Nanobody side chains at the surface of a DUF1934 protein

A surface that mixes oily side chains with charged and polar ones poses a double problem: a binder must cover the hydrophobic groups while leaving the polar groups with partners or access to water. The target here, a DUF1934 domain-containing protein from Bacillota, presents such a surface of strands and loops to a nanobody. All structures and binding effects described below are computed predictions, not experimental observations.

Target sequence: MKKEVLITIRGSQRNEWGEEDTIELTTLGYLYKKPDCYYLVYHESEVSGMEGTTTTIKIEPSRVTLNRMGKNEQKSVFEQGVFHECMYITPFGMMSLAVHPSEVFIDLTEMGGTIKLLYELNLERQKVSDNFLSIEVKEA

Starting nanobody sequence: EVQLVESGGGLVQPGRSLTLSCAASGFGFDIHVMGWYRQAPGKQRELVAAIFKTSIDYADSVKGRFTISRDNAKNSIYLQMNSLRPEDTALYYCAAFYLSTMVEYWGQGTQVTVSS

The predicted pose of the binder on its target:
Amino acid sequence: MKKEVLITIRGSQRNEWGEEDTIELTTLGYLYKKPDCYYLVYHESEVSGMEGTTTTIKIEPSRVTLNRMGKNEQKSVFEQGVFHECMYITPFGMMSLAVHPSEVFIDLTEMGGTIKLLYELNLERQKVSDNFLSIEVKEA
Amino acid sequence: EVQLVESGGGLVQPGRSLTLSCAASGFGFDIHVMGWYRQAPGKQRELVAAIFKTSIDYADSVKGRFTISRDNAKNSIYLQMNSLRPEDTALYYCAAFYLSTMVEYWGQGTQVTVSS
């Protein structure tokens, strides 16, 4: 099953000084249902700073995988309480980026729904920020 | 928007010292890695030093001579360049890397010329 959907993404990031930045992006994308998971696919825009990037989100019952391909490349795996690392090529060399989710909330059907992630972001095994990501999916 | 403004470049004699400064405006919580690059005429831009919190990395050619530091209260990084050599002559850029978006920000550069 493939269905065009309206995807609303709200993200926030809070550093050790308590400074918070937030974004909101609403875009059209696609919801795919597979036997064991869902996929969300959409194109990033100037709003997120990642124009030229396609984001694919794989949603399993208790795991979310975010994969960005194109001008920006990233793979992050979110499982509650599990520290996941991946390697990034940055201007400053290859670095380890990791997420450590405290909550992975998934309430998604083929009719849409919500995904919420609360996680700690780390670079080179050092805490960067506390992050919140909310993805709302509605039929277009 | 993040803006990076370098200062402190100039003409110096070999063996002397120079301190570069980079002031960040619009410095948000997304800026997690900052550092210095340099580009000599006809060469590719190369990493000089990078800093993330307490983690520091230097190019082999400057280890022991250059020191990067960060002052979060002033939203600034510095490059202390000691025992300067003619091969350190280059345009020096401040750079920042946003981890959440993977976006790079670059300053305009400040010229360092080491010559007798």
């Amino acid at each position: 099953m493939k269905k065009e959907v309206l995807i609303t993404i709200r993200g926030s990031q809070r550093n050790e000084w308590g400074e918070e930045d937030t974004i909101e992006l609403t875009t059209l994308g696609y919801l795919y249902k597979k036997p064991d998971c869902y996929y969300l696919v959409y194109h990033e825009s100037e709003v997120s700073g990642m124009e030229g990037t396609t984001t694919t989100i794989k949603i399993e019952p208790s795991r979310v995988t975010l994969n960005r391909m194109g001008k920006n490349e990233q793979k992050s795996v979110f499982e509650q309480g599990v520290f996941h690392e991946c390697m990034y090529i940055t201007p400053f060399g290859m670095m380890s980026l990791a997420v450590h989710p405290s909550e992975v909330f998934i309430d998604l059907t083929e009719m849409g729904g919500t995904i919420k992630l609360l996680y700690e972001l780390n670079l080179e095994r050092q805490k960067v920020s506390d992050n919140f990501l909310s993805i709302e999916v509605k039929e277009a | 928007e993040v803006q990076l403004v370098e200062s402190g470049g100039g003409l110096v004699q070999p063996g002397r010292s120079l301190t570069l400064s980079c002031a960040a405006s619009g410095f948000g919580f997304d800026i997690h890695v900052m550092g210095w690059y340099r580009q000599a005429p006809g060469k590719q831009r190369e990493l000089v030093a990078a800093i993330f919190k307490t983690s520091i990395d230097y190019a082999d050619s400057v280890k022991g001579r250059f020191t990067i530091s960060r002052d979060n209260a002033k939203n600034s990084i510095y490059l202390q360049m000691n025992s300067l050599r003619p091969e350190d002559t280059a345009l020096y850029y401040c750079a920042a890397f946003y981890l959440s978006t993977m976006v790079e920000y670059w300053g305009q550069g400040t010229q360092v010329t080491v010559s007798s």

Each variant is built on and compared with the reference, the best design so far, which is initially the starting nanobody.

The binder's CDR2 residue Phe52 rests against target Leu123, Gln126 and Val128, so what does F52Y do? The predicted effect is negative, and phenylalanine stays. The variant cannot be placed reliably on the target, so a poor fit for the added hydroxyl is only a guess.

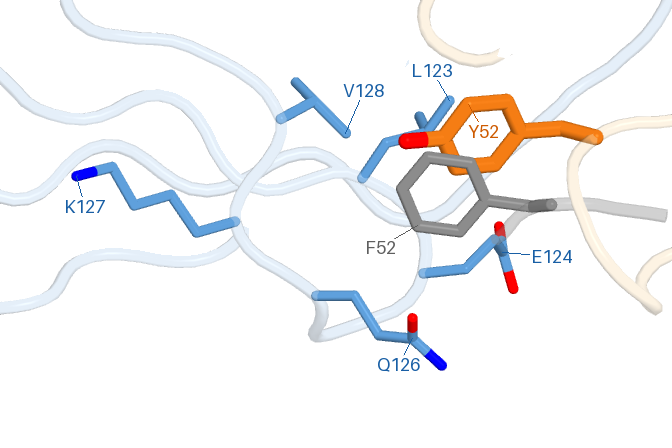
F52Y with target Leu123, Gln126 and Val128, showing the old side chain in gray, the new one in orange and target residues in blue. The close-ups each come from a single predicted structure, whose polar contacts are dashed; only those that persist from model to model count as bonds in the text.

What follows from T101Y, at a CDR3 threonine that grazes target Ser48, Met50 and Asn72? This change has a negative predicted effect and is dropped. No dependable binding geometry emerges, though the ring may simply be too large here.

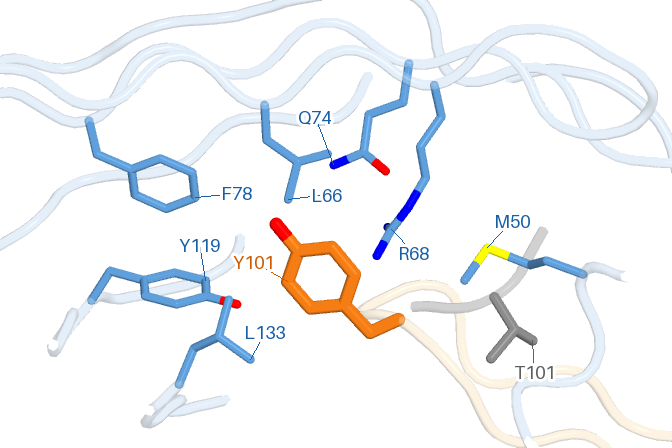
T101Y with target residues including Met50, Arg68 and Gln74.

In CDR1, Asp30 lies near the similarly charged Asp21 of the target, so how does D30S fare? Its predicted effect is negative, leaving the reference unchanged. Removing a repulsion might seem helpful, but the variant's placement is uncertain and the contacts offer no explanation.

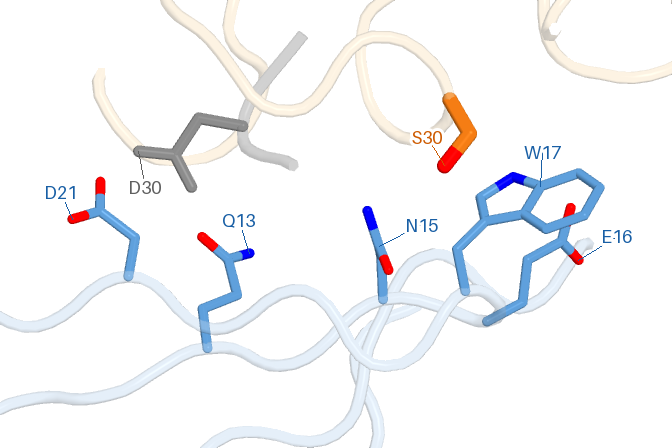
D30S laid onto the earlier design's pose, with target Gln13, Asn15 and Asp21.

What happens with L99P, where the CDR3 leucine touches target Leu123 and Val128? The predicted effect is positive, and this variant becomes the reference. Proline keeps the Leu123 contact, while binder Asp30 is no longer close to target Asp21. By restricting the backbone, the compact ring may hold the loop in a shape that suits this hydrophobic patch.

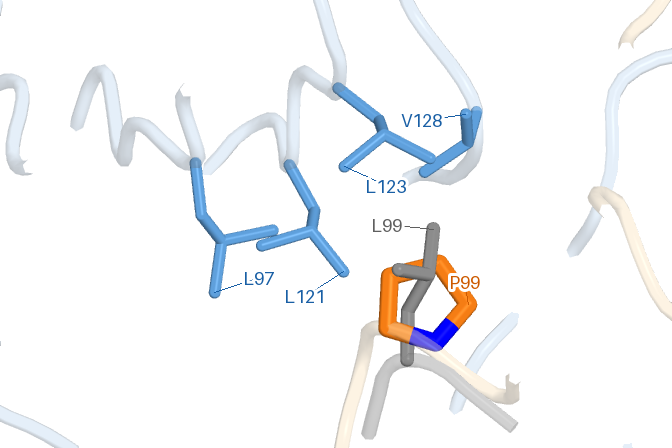
L99P with target Leu97, Leu121, Leu123 and Val128.

CDR2's Lys53 forms a salt bridge with target Glu16, leans on target Gln126 and hydrogen-bonds to the target backbone at Lys127. What does K53E bring? The predicted effect is strongly negative, so lysine remains. There is no trustworthy structure to inspect, but the reversal plausibly turns attraction to Glu16 into repulsion.

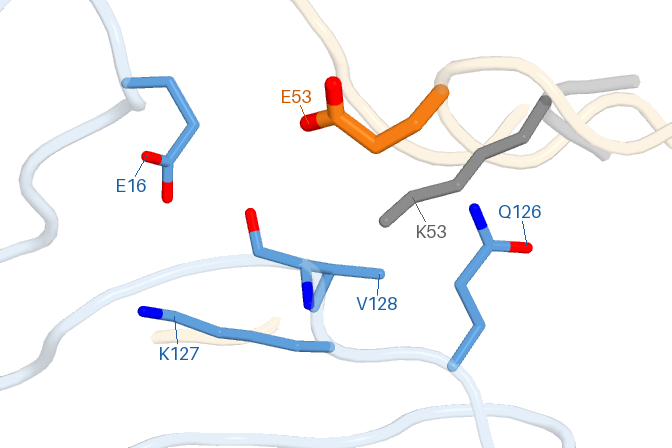
K53E with target Glu16, Gln126 and Lys127.

How does Y98N turn out, given that this CDR3 tyrosine has no consistent target contact? With a positive predicted effect, it is carried forward. Asparagine only brushes target Gln13, but binder Asp30 now lies against and hydrogen-bonds to target Asn15, and the backbone of binder Ser100 hydrogen-bonds to target Gln74. Removing the ring may let both loops settle against the surface.

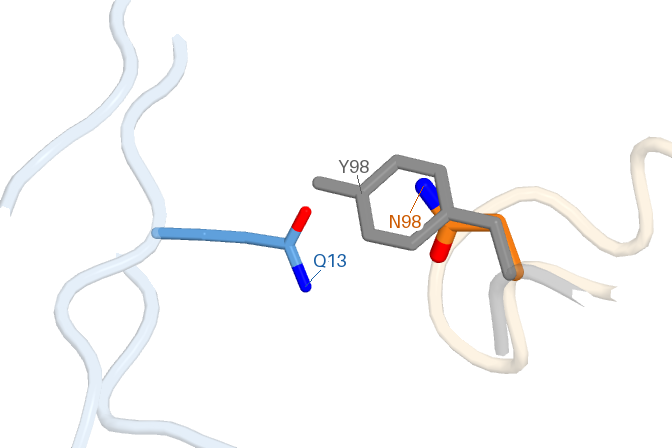
Y98N with target Gln13.

What about K53N, which puts a neutral amide in place of the lysine paired with target Glu16? Here the predicted effect is negative, and the reference stands. Asparagine hydrogen-bonds to target Gln126 but makes no salt bridge. Together with the glutamate variant, this suggests a preference for a long, positively charged side chain.

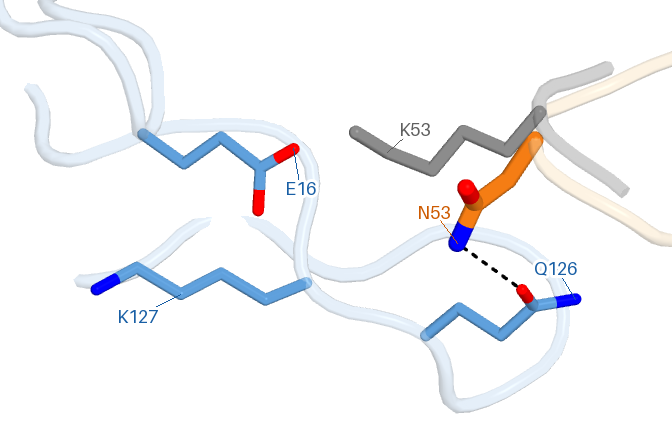
K53N with target Glu16, Gln126 and Lys127.

Binder Pro99 now contacts both Leu123 and Val128 of the target, so what comes of P99F? The change is negative in its predicted effect, and proline is retained. Phenylalanine reaches target Met95, Leu97 and Leu123, but both it and binder Ile31 are out of contact with Val128. Since proline also outranks leucine, loop shape probably matters more here than hydrophobic bulk.

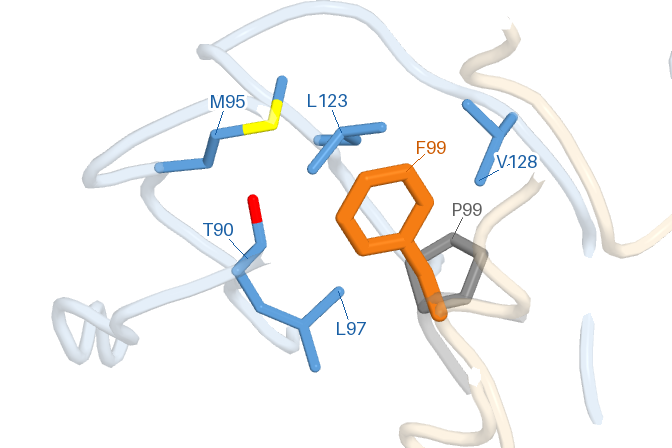
P99F with target Met95, Leu97, Leu123 and Val128.

What does S55M do at a CDR2 serine that hydrogen-bonds to target Gln126? The predicted effect is neutral, and serine stays. Methionine trades that bond for contact with target Glu124. Binder Ile31 meets target Gln13, while binder Phe52 parts from Gln126, so gains and losses may cancel.

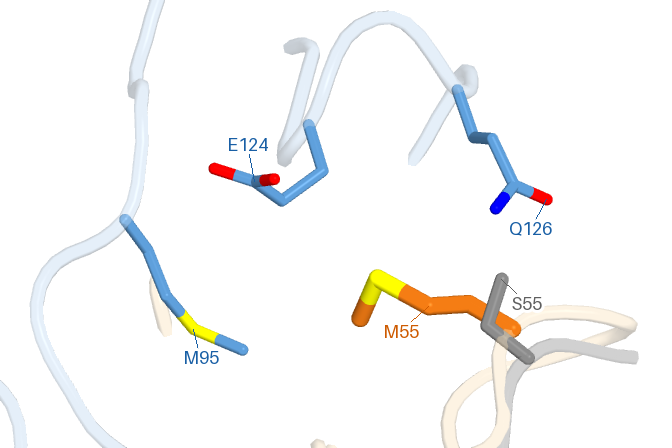
S55M with target Met95, Glu124 and Gln126.

And S55T, which adds a methyl group to that same partner of target Gln126? Predicted binding is essentially unchanged, as is the reference. Threonine preserves the hydrogen bond, although the methionine result suggests that this bond is dispensable.

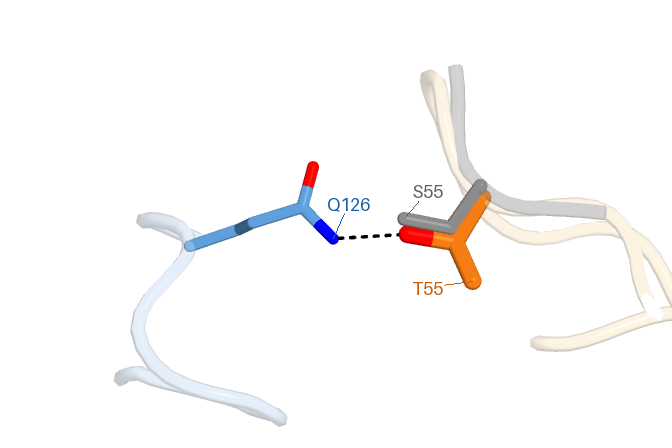
S55T with target Gln126.

CDR3's Ala96 only skims target Phe92, so how does A96D compare? It is neutral in the prediction and is not kept. Aspartate stays at the margin of Phe92, while a hydrogen bond from the binder's Thr101 backbone to target Asn72 replaces the one from binder Ser100 to target Gln74, perhaps an even exchange.

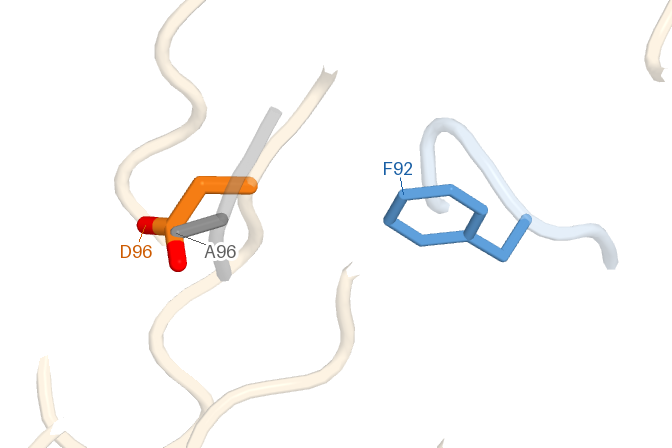
A96D with target Phe92.

What if A96L puts a larger hydrophobic group at that same edge of target Phe92? Again the predicted effect is neutral, and alanine remains. Leucine hardly reaches the ring either, which may explain the position's tolerance. Binder Phe29 gains contact with target Gln13, Asn15 and Glu19, while binder Asp30 and Ser100 lose their links to target Asn15 and Gln74, respectively.

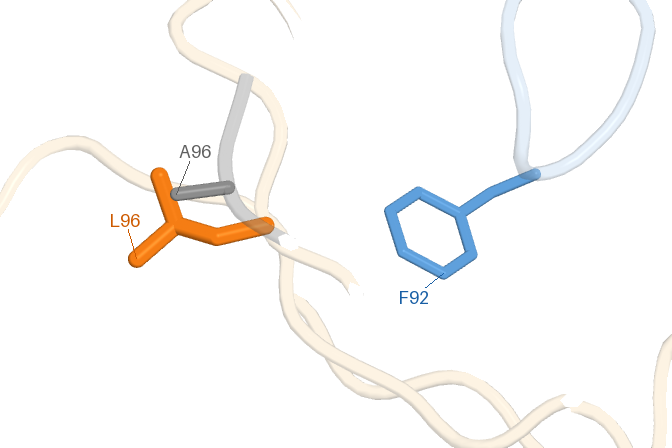
A96L with target Phe92.

How does F52H affect a position whose ring lies against target Leu123, Gln126 and Val128? The predicted effect is negligible, so phenylalanine is kept. Histidine retains only Leu123, and binder Phe27 gains contact with target Asp21. A smaller ring may be easier to accommodate than tyrosine, although the two were tried on different references.

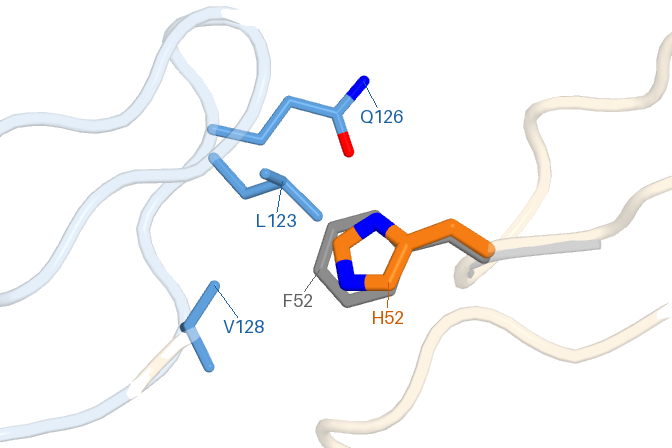
F52H with target Leu123, Gln126 and Val128.

CDR3's Met102 touches target Gln74, Tyr88 and Leu97. What happens when M102G removes its side chain? The predicted effect is positive, making this the new reference. Glycine makes only glancing contact with target Gly49, Asn72 and Tyr88, but binder Ile31 gains target Gln13 and Asn15, and the binder's Phe52 backbone hydrogen-bonds to target Gln126. Less bulk or a freer backbone may let the nanobody seat differently, apparently outweighing the links lost from binder Lys53, Ser100 and Thr101 to target Glu16, Gln74 and Met50, respectively.

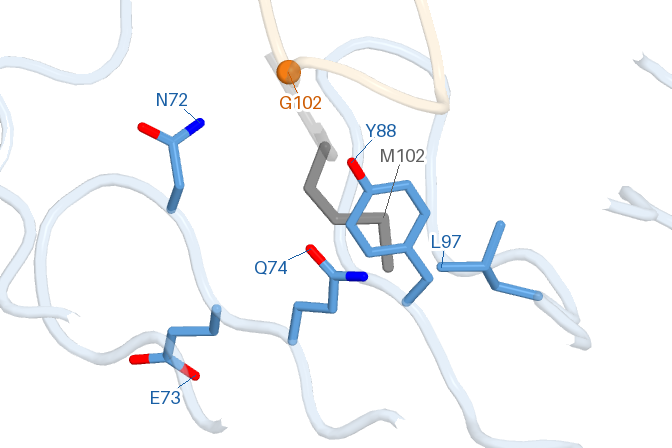
M102G with target Asn72, Gln74, Tyr88 and Leu97.

What results from G28I, at a CDR1 glycine that scarcely meets target Asp21? This change joins the reference, as its predicted effect is positive. Isoleucine lies against target Asn15, Glu19, Glu20 and Asp21. Even polar residues offer carbon surfaces, and isoleucine probably covers these without adding charge to an acidic stretch.

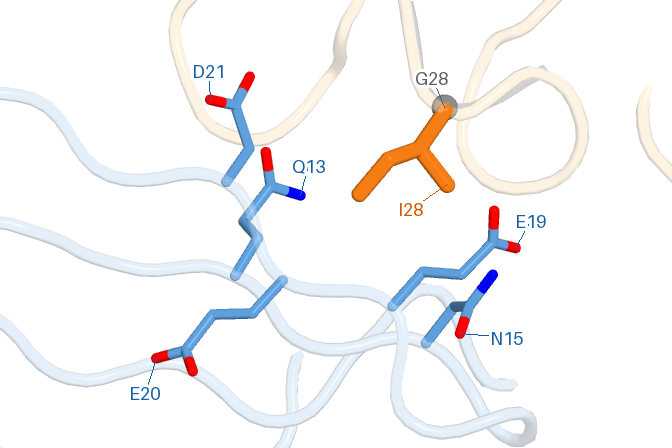
G28I with target Asn15, Glu19, Glu20 and Asp21.

CDR2's Thr54 hydrogen-bonds to target Gln126 through both backbone and side chain, so what does T54M do? The predicted effect is neutral, and threonine stays. Methionine keeps only the backbone bond, suggesting that the hydroxyl adds little.

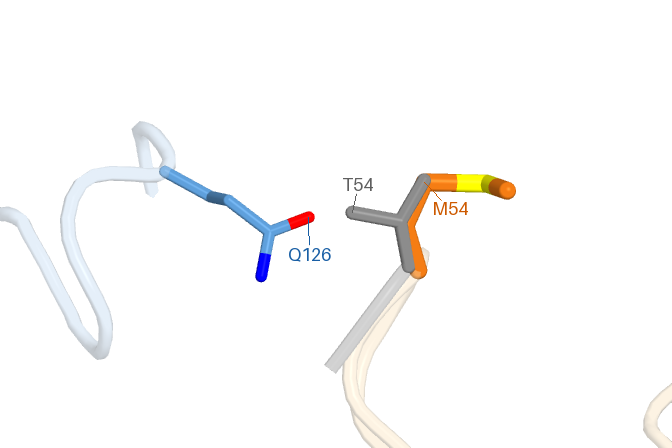
T54M with target Gln126.

The best design overall carries G28I/Y98N/L99P/M102G, whose combined predicted effect relative to the start is strongly positive. Its interface is modelled with confidence.

Final nanobody sequence: EVQLVESGGGLVQPGRSLTLSCAASGFIFDIHVMGWYRQAPGKQRELVAAIFKTSIDYADSVKGRFTISRDNAKNSIYLQMNSLRPEDTALYYCAAFNPSTGVEYWGQGTQVTVSS

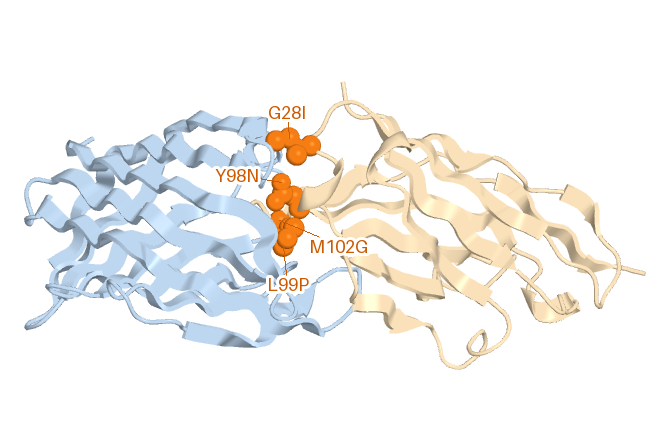
The final complex, with the target pale blue, the binder pale orange and side chains that differ from the start as orange spheres.

The predictions favor a binder with a hydrophobic center and a polar rim. Binder Val33, Tyr37, Leu47, Ala50, Ala95 and Phe97 surround target Phe92, although no variant tests them. Binder Phe52 and Pro99 cover target Leu123 and Val128: position 52 accepts phenylalanine or histidine, while position 99 does best with proline. At the rim, binder Asp30, Asn98 and Ser100 hydrogen-bond to target Asn15, Gln13 and Asn131, respectively, and binder Glu104 pairs with target Lys71.

On the binder, the predictions also favor isoleucine at 28, asparagine at 98, glycine at 102 and lysine at 53. That lysine ends up contacting target Gln126 and the Lys127 backbone, without the salt bridge it had when its replacements were compared. Binder positions 54, 55 and 96 tolerate the alternatives tried. The choices to avoid are tyrosine at 52, 98 or 101, leucine or phenylalanine at 99, methionine at 102, serine at 30, and asparagine or especially glutamate at 53.